# Editing a minibinder against a Mycobacteriales HNH nuclease domain-containing protein

The target is an HNH nuclease domain-containing protein from Mycobacteriales.

Target sequence: MVQAPGDGCWFHIAAISGIDGYTRLTWRSGGVSRTESGHRFALLLAGQLTEGVVAEHRCNEPLCVRVDPRHVVASTQSANLRYAVACGRAGDNRRPATSHDRRTRSVAVRQALRHGWDPDAYAAASGITPSPDHPTLF

Starting minibinder: GRSLLEEAEEQYPHISPAIVRRIRERAEEVAKSPKEREQAMFALYHIAYFFGNEEMFLRMVEQLSPAQIFRVVRVLGLDANQ

Predicted starting complex, target first:
């Protein structure tokens, strides 16, 4: 885990296994493999992961595991959004360009911060906008 | 079978002796039985892995309440079949 200074994000440097760009924890219990996202595990440690809670990034950084009002929060609004998706709104959100960009960005940010906090490397990895004339690093 | 502690130690062989010592001490402080001690140790190993940083874990472990530790035990699925 890498902490940006001050009120900055806390970056979970771990496996990124989905298109959502979130990290995952995996463990075995009685021979069964189990998984949880890093930011949901952070809410669990803070005592805020109860039934029906959805973890939300107010900082818009998928790798962030800092639990405070400006970063990772326990939300009931996200539970309503998940319910709306289950009720047939999933098509409106299917294959958005941002899903591909989210995983690619998270991988780039993880690489940029692999040796600790580096504000220039983070800015480059997190703020790169693809153009027709430049290969994306994502 | 193997104990929960033996399973945790196999999954996290890179944990420093300082972390292992503090995990054992903290589990003893919060547990009311040998079974609870083993469950708490397993949960604390996973918490140490989540931080991936000795200084951060050693600071966090002093802030975790017994209730928070045993909530992690429940989420890890240690209470359903134990």
């Amino acid at each position: 885990m890498v902490q940006a200074p001050g009120d900055g994000c806390w970056f979970h440097i771990a496996a990124i296994s989905g298109i959502d760009g979130y990290t995952r924890l995996t463990w075995r219990s009685g021979g069964v493999s189990r998984t949880e996202s890093g930011h949901r595990f952070a809410l669990l440690l803070a005592g805020q992961l109860t039934e029906g809670v959805v973890a939300e990034h107010r900082c818009n950084e998928p790798l962030c595991v800092r639990v405070d009002p400006r970063h990772v929060v326990a939300s009931t609004q996200s539970a309503n959004l998940r319910y709306a998706v289950a009720c047939g709104r999933a098509g409106d959100n299917r294959r958005p360009a941002t899903s591909h960009d989210r995983r690619t960005r998270s991988v780039a940010v993880r690489q940029a911060l692999r040796h600790g906090w580096d504000p220039d490397a983070y800015a480059a990895a997190s703020g790169i906008t693809p153009s027709p004339d430049h290969p994306t690093l994502f | 079978g193997r104990s929960l502690l033996e399973e945790a130690e196999e999954q996290y062989p890179h944990i420093s002796p300082a972390i292992v010592r503090r995990i054992r001490e903290r589990a003893e402080e919060v547990a009311k039985s040998p079974k609870e001690r083993e469950q708490a140790m397993f949960a604390l190993y996973h918490i140490a892995y989540f931080f991936g940083n000795e200084e951060m874990f050693l600071r966090m472990v002093e802030q975790l309440s017994p209730a928070q530790i045993f909530r992690v035990v429940r989420v890890l699925g240690l209470d359903a079949n134990q």

All structures and binding effects described here were predicted by computer, and none was measured in a lab.

## Round 1: N53S

Next to the starting design, the N53S variant was predicted to bind worse, and it was dropped. Position 53 sits in a binder loop, where neither asparagine nor serine touched the target steadily. The binder's F50 lost a backbone hydrogen bond to target H12, but nothing at position 53 itself explained the decline.

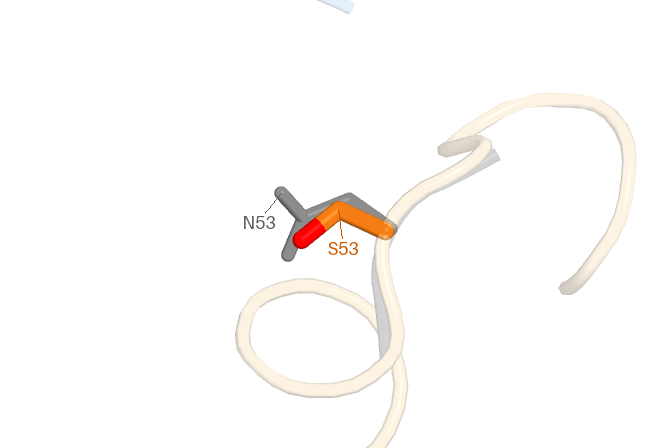
N53S, with the old side chain in gray and the new one in orange; target residues, blue in the close-ups, are too distant to appear here. Here and below, any dashes link polar atoms that lie close in one sampled model; the text follows the consensus of the predictions, so the two can differ.

## Round 2: H46M

Predicted affinity improved with H46M, which became the best design so far. On the binder's third helix, histidine had rested against target W27, while methionine reached both W27 and L25 on the same strand. A flexible, nonpolar side chain probably suits this greasy surface better than a polar ring.

Elsewhere, binder Y12 gained a hydrogen bond to the target's T26 backbone, and binder F42 and R71 met target W27 and G47, respectively. Binder F51 left target L45, and binder L76 lost a backbone hydrogen bond to target S29.

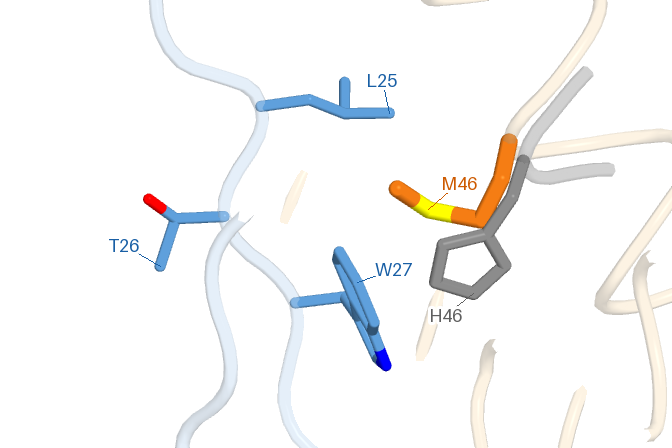
H46M beside target L25, T26 and W27.

## Round 3: F50Y

The modelled grip neither tightened nor loosened with F50Y, so phenylalanine stayed. From the third helix, it nestled among target M1, H12, G38, F41, A42, L45 and V65. Tyrosine kept most of those neighbors and added a hydrogen bond to the G38 backbone, but lost A42 and V65. The new bond may have offset poorer packing in this largely nonpolar pocket.

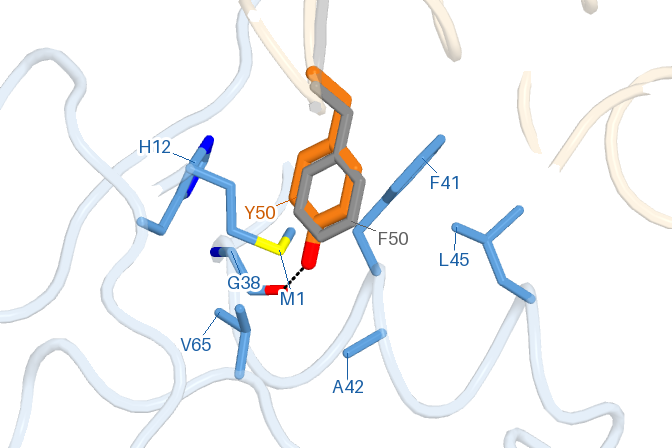
F50Y among target M1, H12, G38, F41, A42, L45 and V65.

## Round 4: N81Q

I'd call N81Q neutral for predicted binding, and it was not kept. In the binder's C-terminal tail, asparagine already hydrogen-bonded to target S29. The longer glutamine did so too and also reached that residue's backbone. An extra bond from a presumably mobile tail may be worth little, since water competes for the same groups.

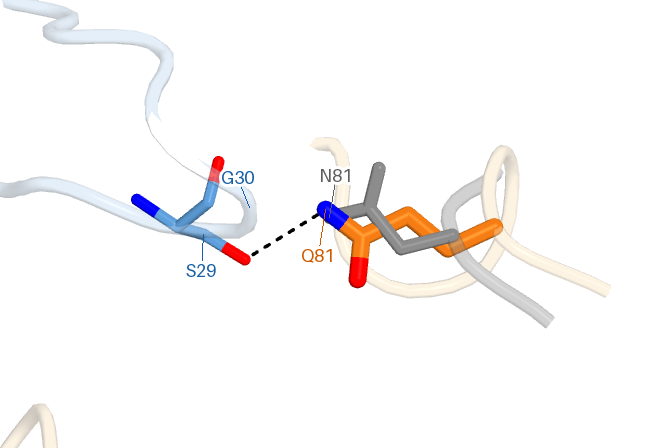
N81Q near target S29 and G30.

## Round 5: N53A

The N53A variant was predicted to bind about as well as the best design so far, and it was set aside. The loop asparagine only grazed target M1, and alanine found no lasting partner. The amide therefore seemed dispensable, which left serine's earlier decline unexplained.

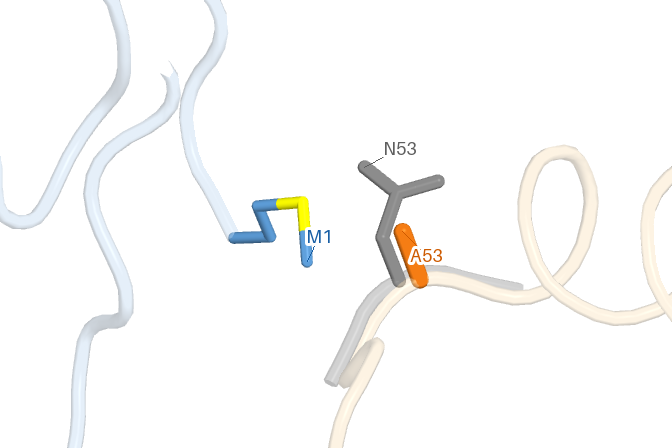
N53A near target M1.

## Round 6: Y12L and M56F

Computed affinity declined with Y12L and M56F together, and both were discarded. In a binder loop, Y12 had hydrogen-bonded to the target's T26 backbone, which leucine's side chain cannot do. On the fourth helix, phenylalanine lay against target M1 and Q3, just as methionine had. Either the missing bond or the stiffer, bulkier ring could have been responsible, as neither substitution was tested alone.

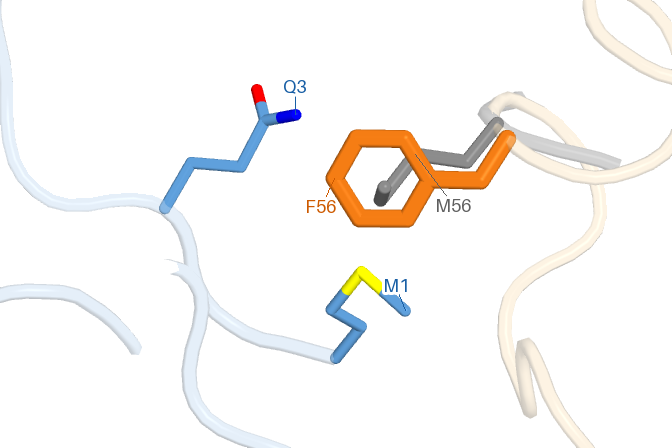
M56F beside target M1 and Q3.

## Round 7: Y49L

Y49L left the predicted grip about the same and was not adopted. Tyrosine on the third helix had leaned on target L25, whereas the shorter leucine made no stable contact. The hydrogen bond from binder F50's backbone to target H12 also disappeared. Apparently the design could do without both that bond and the tyrosine's packing.

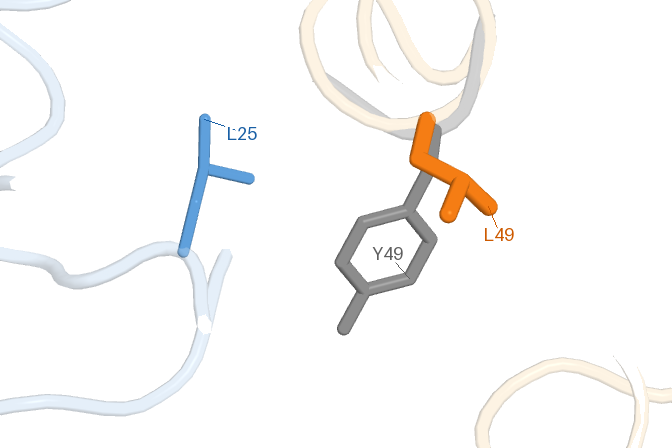
Y49L near target L25.

## Round 8: F51I

I'd call F51I a draw for modelled binding, so F51 remained. This third-helix residue had packed against target M1 and formed a backbone-to-backbone hydrogen bond with it. Isoleucine lost the packing but kept the bond, suggesting that the main chain mattered more here than the ring.

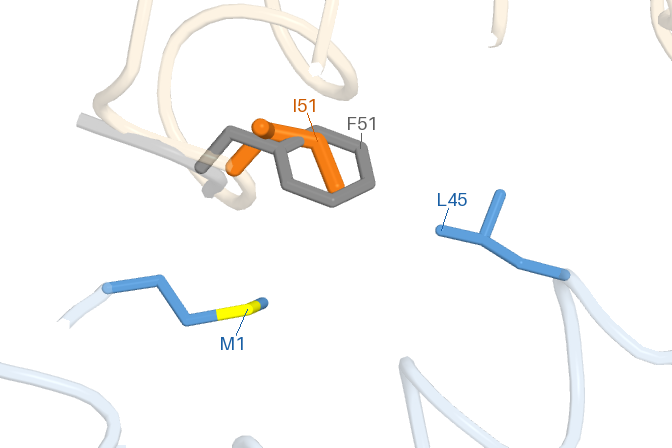
F51I beside target M1 and L45.

## Round 9: N53D

Compared with the best design so far, N53D was expected to bind equally well, and it was passed over. Aspartate gave up asparagine's faint brush with target M1 and gained no steady contact. The loop seemed to tolerate a negative charge without making any use of it.

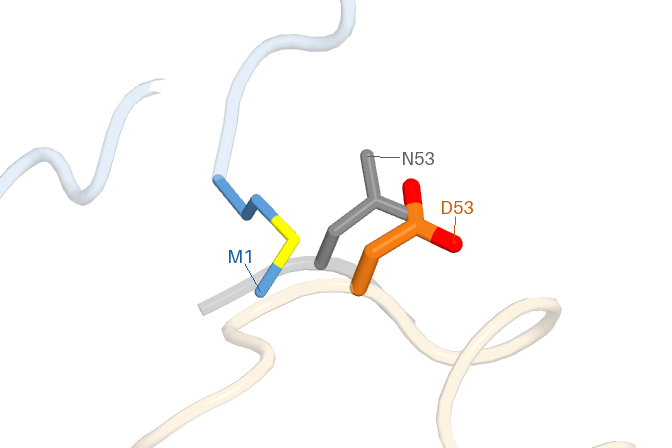
N53D near target M1.

## Round 10: I47F

Predicted affinity fell sharply with I47F, which was rejected. From the third helix, isoleucine had fitted against F41 and L45 on a target helix, but phenylalanine held only L45. Farther away, binder Q11 came off target R28, and binder R71 came off target L44 and G47. The ring was probably too large for the space and disturbed how the two proteins sat together.

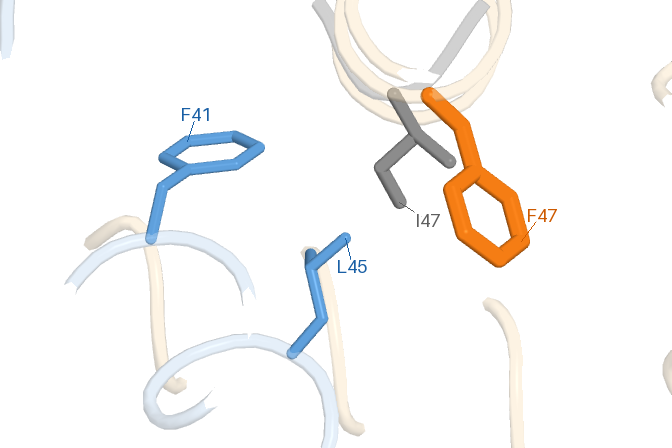
I47F beside target F41 and L45.

## Round 11: F50G

The computed grip loosened drastically with F50G, and the variant was abandoned. Phenylalanine had filled the pocket lined by target M1, H12, F41, L45 and their neighbors. With glycine, the binder could not be placed on the target with confidence. Removing the ring likely took away the main anchor, and glycine may also have weakened the helix.

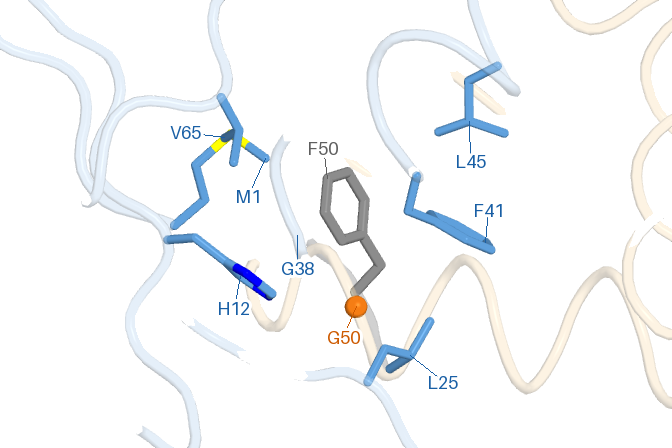
F50G laid onto the earlier design's pose, with target M1, H12, L25, G38, F41, L45 and V65.

## Round 12: Q11E

I'd call Q11E neutral for expected binding, and glutamine stayed. On the first helix, it had touched target W27 and R28 and hydrogen-bonded to the R28 backbone. Glutamate kept none of this and formed no lasting salt bridge with the arginine. A new backbone hydrogen bond from binder G77 to target S29 may have compensated.

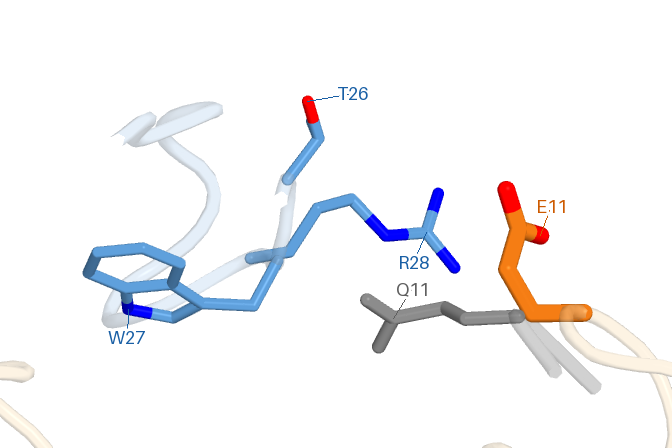
Q11E near target T26, W27 and R28.

## Round 13: I47V and R71Q

The variant carrying I47V and R71Q was predicted to bind better than the best design so far, and both substitutions were carried forward. Valine, though smaller than isoleucine, still packed against target F41 and L45. On the fifth helix, arginine had lain along target L44 and G47, while glutamine only skimmed target L44 and L49. Binder F51 also regained target L45.

Trimming these side chains may have let the helices settle more comfortably, which would fit the poor result with phenylalanine at 47. Neither change was isolated, so the credit belongs to the pair.

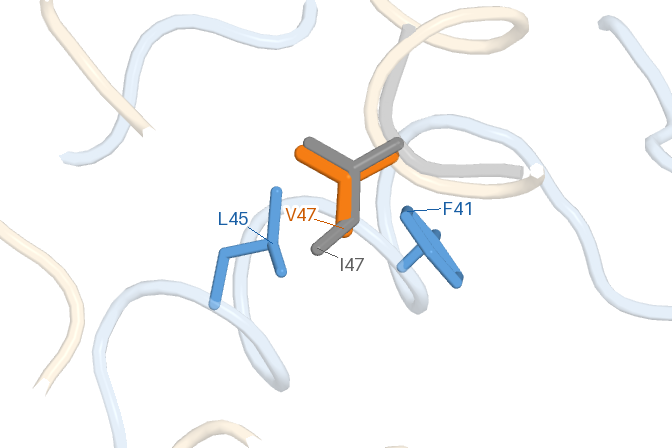
I47V beside target F41 and L45.

## Round 14: L76F

Modelled affinity dropped with L76F, so leucine was retained. This fifth-helix residue packed on target W27 and hydrogen-bonded to it through its backbone. Phenylalanine preserved both interactions and also reached target F41 and L44, but binder F50 lost touch with target L25. The larger ring may have crowded the interface even while touching more of it.

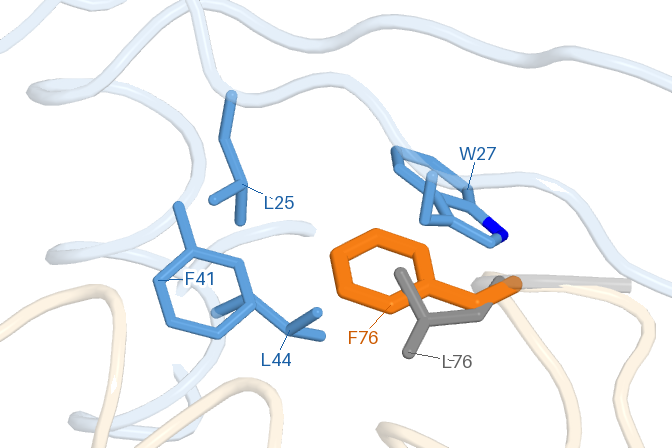
L76F among target L25, W27, F41 and L44.

## Round 15: Y49D

The predicted grip tightened with Y49D, making it the best design so far. Tyrosine had rested on target L25, and aspartate had no steady partner. Binder E7 and F42 now met target S29, and binder L76 met target F41. Meanwhile, binder V47 left target F41, and the hydrogen bonds from binder Y12 to target T26 and binder F50 to target H12 were lost.

Leucine had also given up L25 without any benefit, so removing the ring was probably not enough. A small, charged residue may suit an exposed spot or encourage a slight repositioning, but the contacts did not settle the cause.

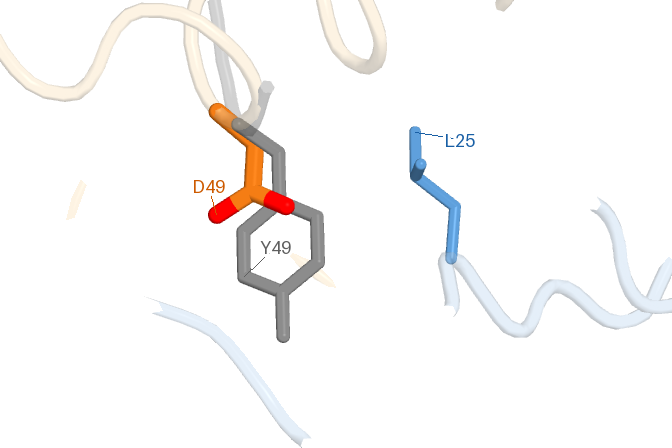
Y49D near target L25.

## Round 16: F51V

I'd call F51V a tie for computed binding, and it was not kept. Valine lost phenylalanine's packing against target M1 and L45 but preserved the backbone hydrogen bond with M1. As with isoleucine, the ring seemed optional.

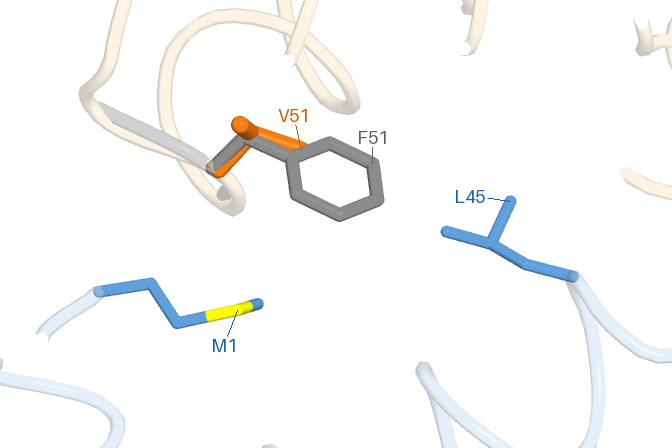
F51V beside target M1 and L45.

## Round 17: F51Y

Next to the best design so far, F51Y was predicted to bind about equally well, and F51 again remained. Tyrosine kept the packing and backbone bond with target M1 but lost target L45. That backbone bond was the common feature of every residue tried here.

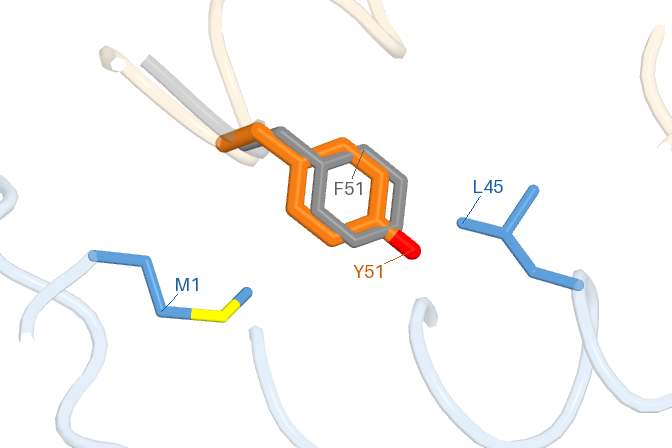
F51Y beside target M1 and L45.

## The final design

The best design overall came from round 15 and carried H46M, I47V, Y49D and R71Q. It was predicted to bind far better than the starting design, with a confidently modelled interface.

Final sequence: GRSLLEEAEEQYPHISPAIVRRIRERAEEVAKSPKEREQAMFALYMVADFFGNEEMFLRMVEQLSPAQIFQVVRVLGLDANQ

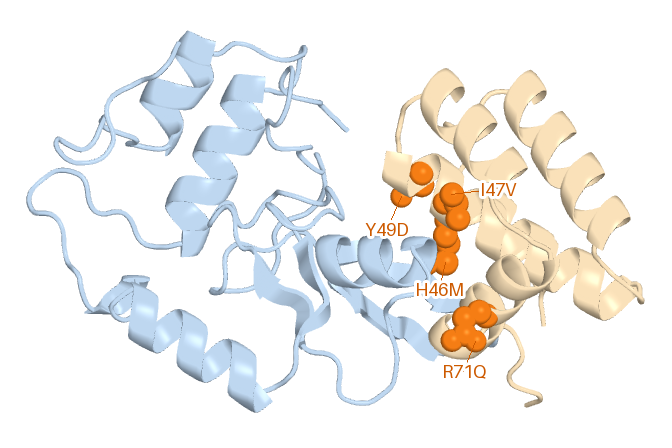
The final complex, with the target in pale blue, the binder in pale orange and the side chains that differ from the start as orange spheres.

## What this target wants from a binder

The predictions favor an aromatic anchor at binder position 50, filling the pocket formed by target M1, H12, L25, G38, F41, A42, L45 and V65. Phenylalanine and tyrosine both served, while glycine was very costly.

Around that anchor, they favor moderately sized nonpolar side chains on the binder: methionine at 46 against target W27 and F41, valine or isoleucine at 47 against target L45, and leucine at 76 against target W27, F41 and L44. Phenylalanine is best avoided at 47 and 76. Binder F42 on target W27, and binder V72 and V75 on target L44, extended this surface but were never varied.

At the edges, the predictions favor aspartate at binder position 49 and, together with V47, glutamine at 71. Position 51 accepted aromatic and branched side chains alike, with its backbone bonded to target M1 throughout. Serine at 53 and the Y12L and M56F pair are worth avoiding. Added contacts alone were a poor guide, and the predictions favor a well-filled pocket with uncrowded packing around it.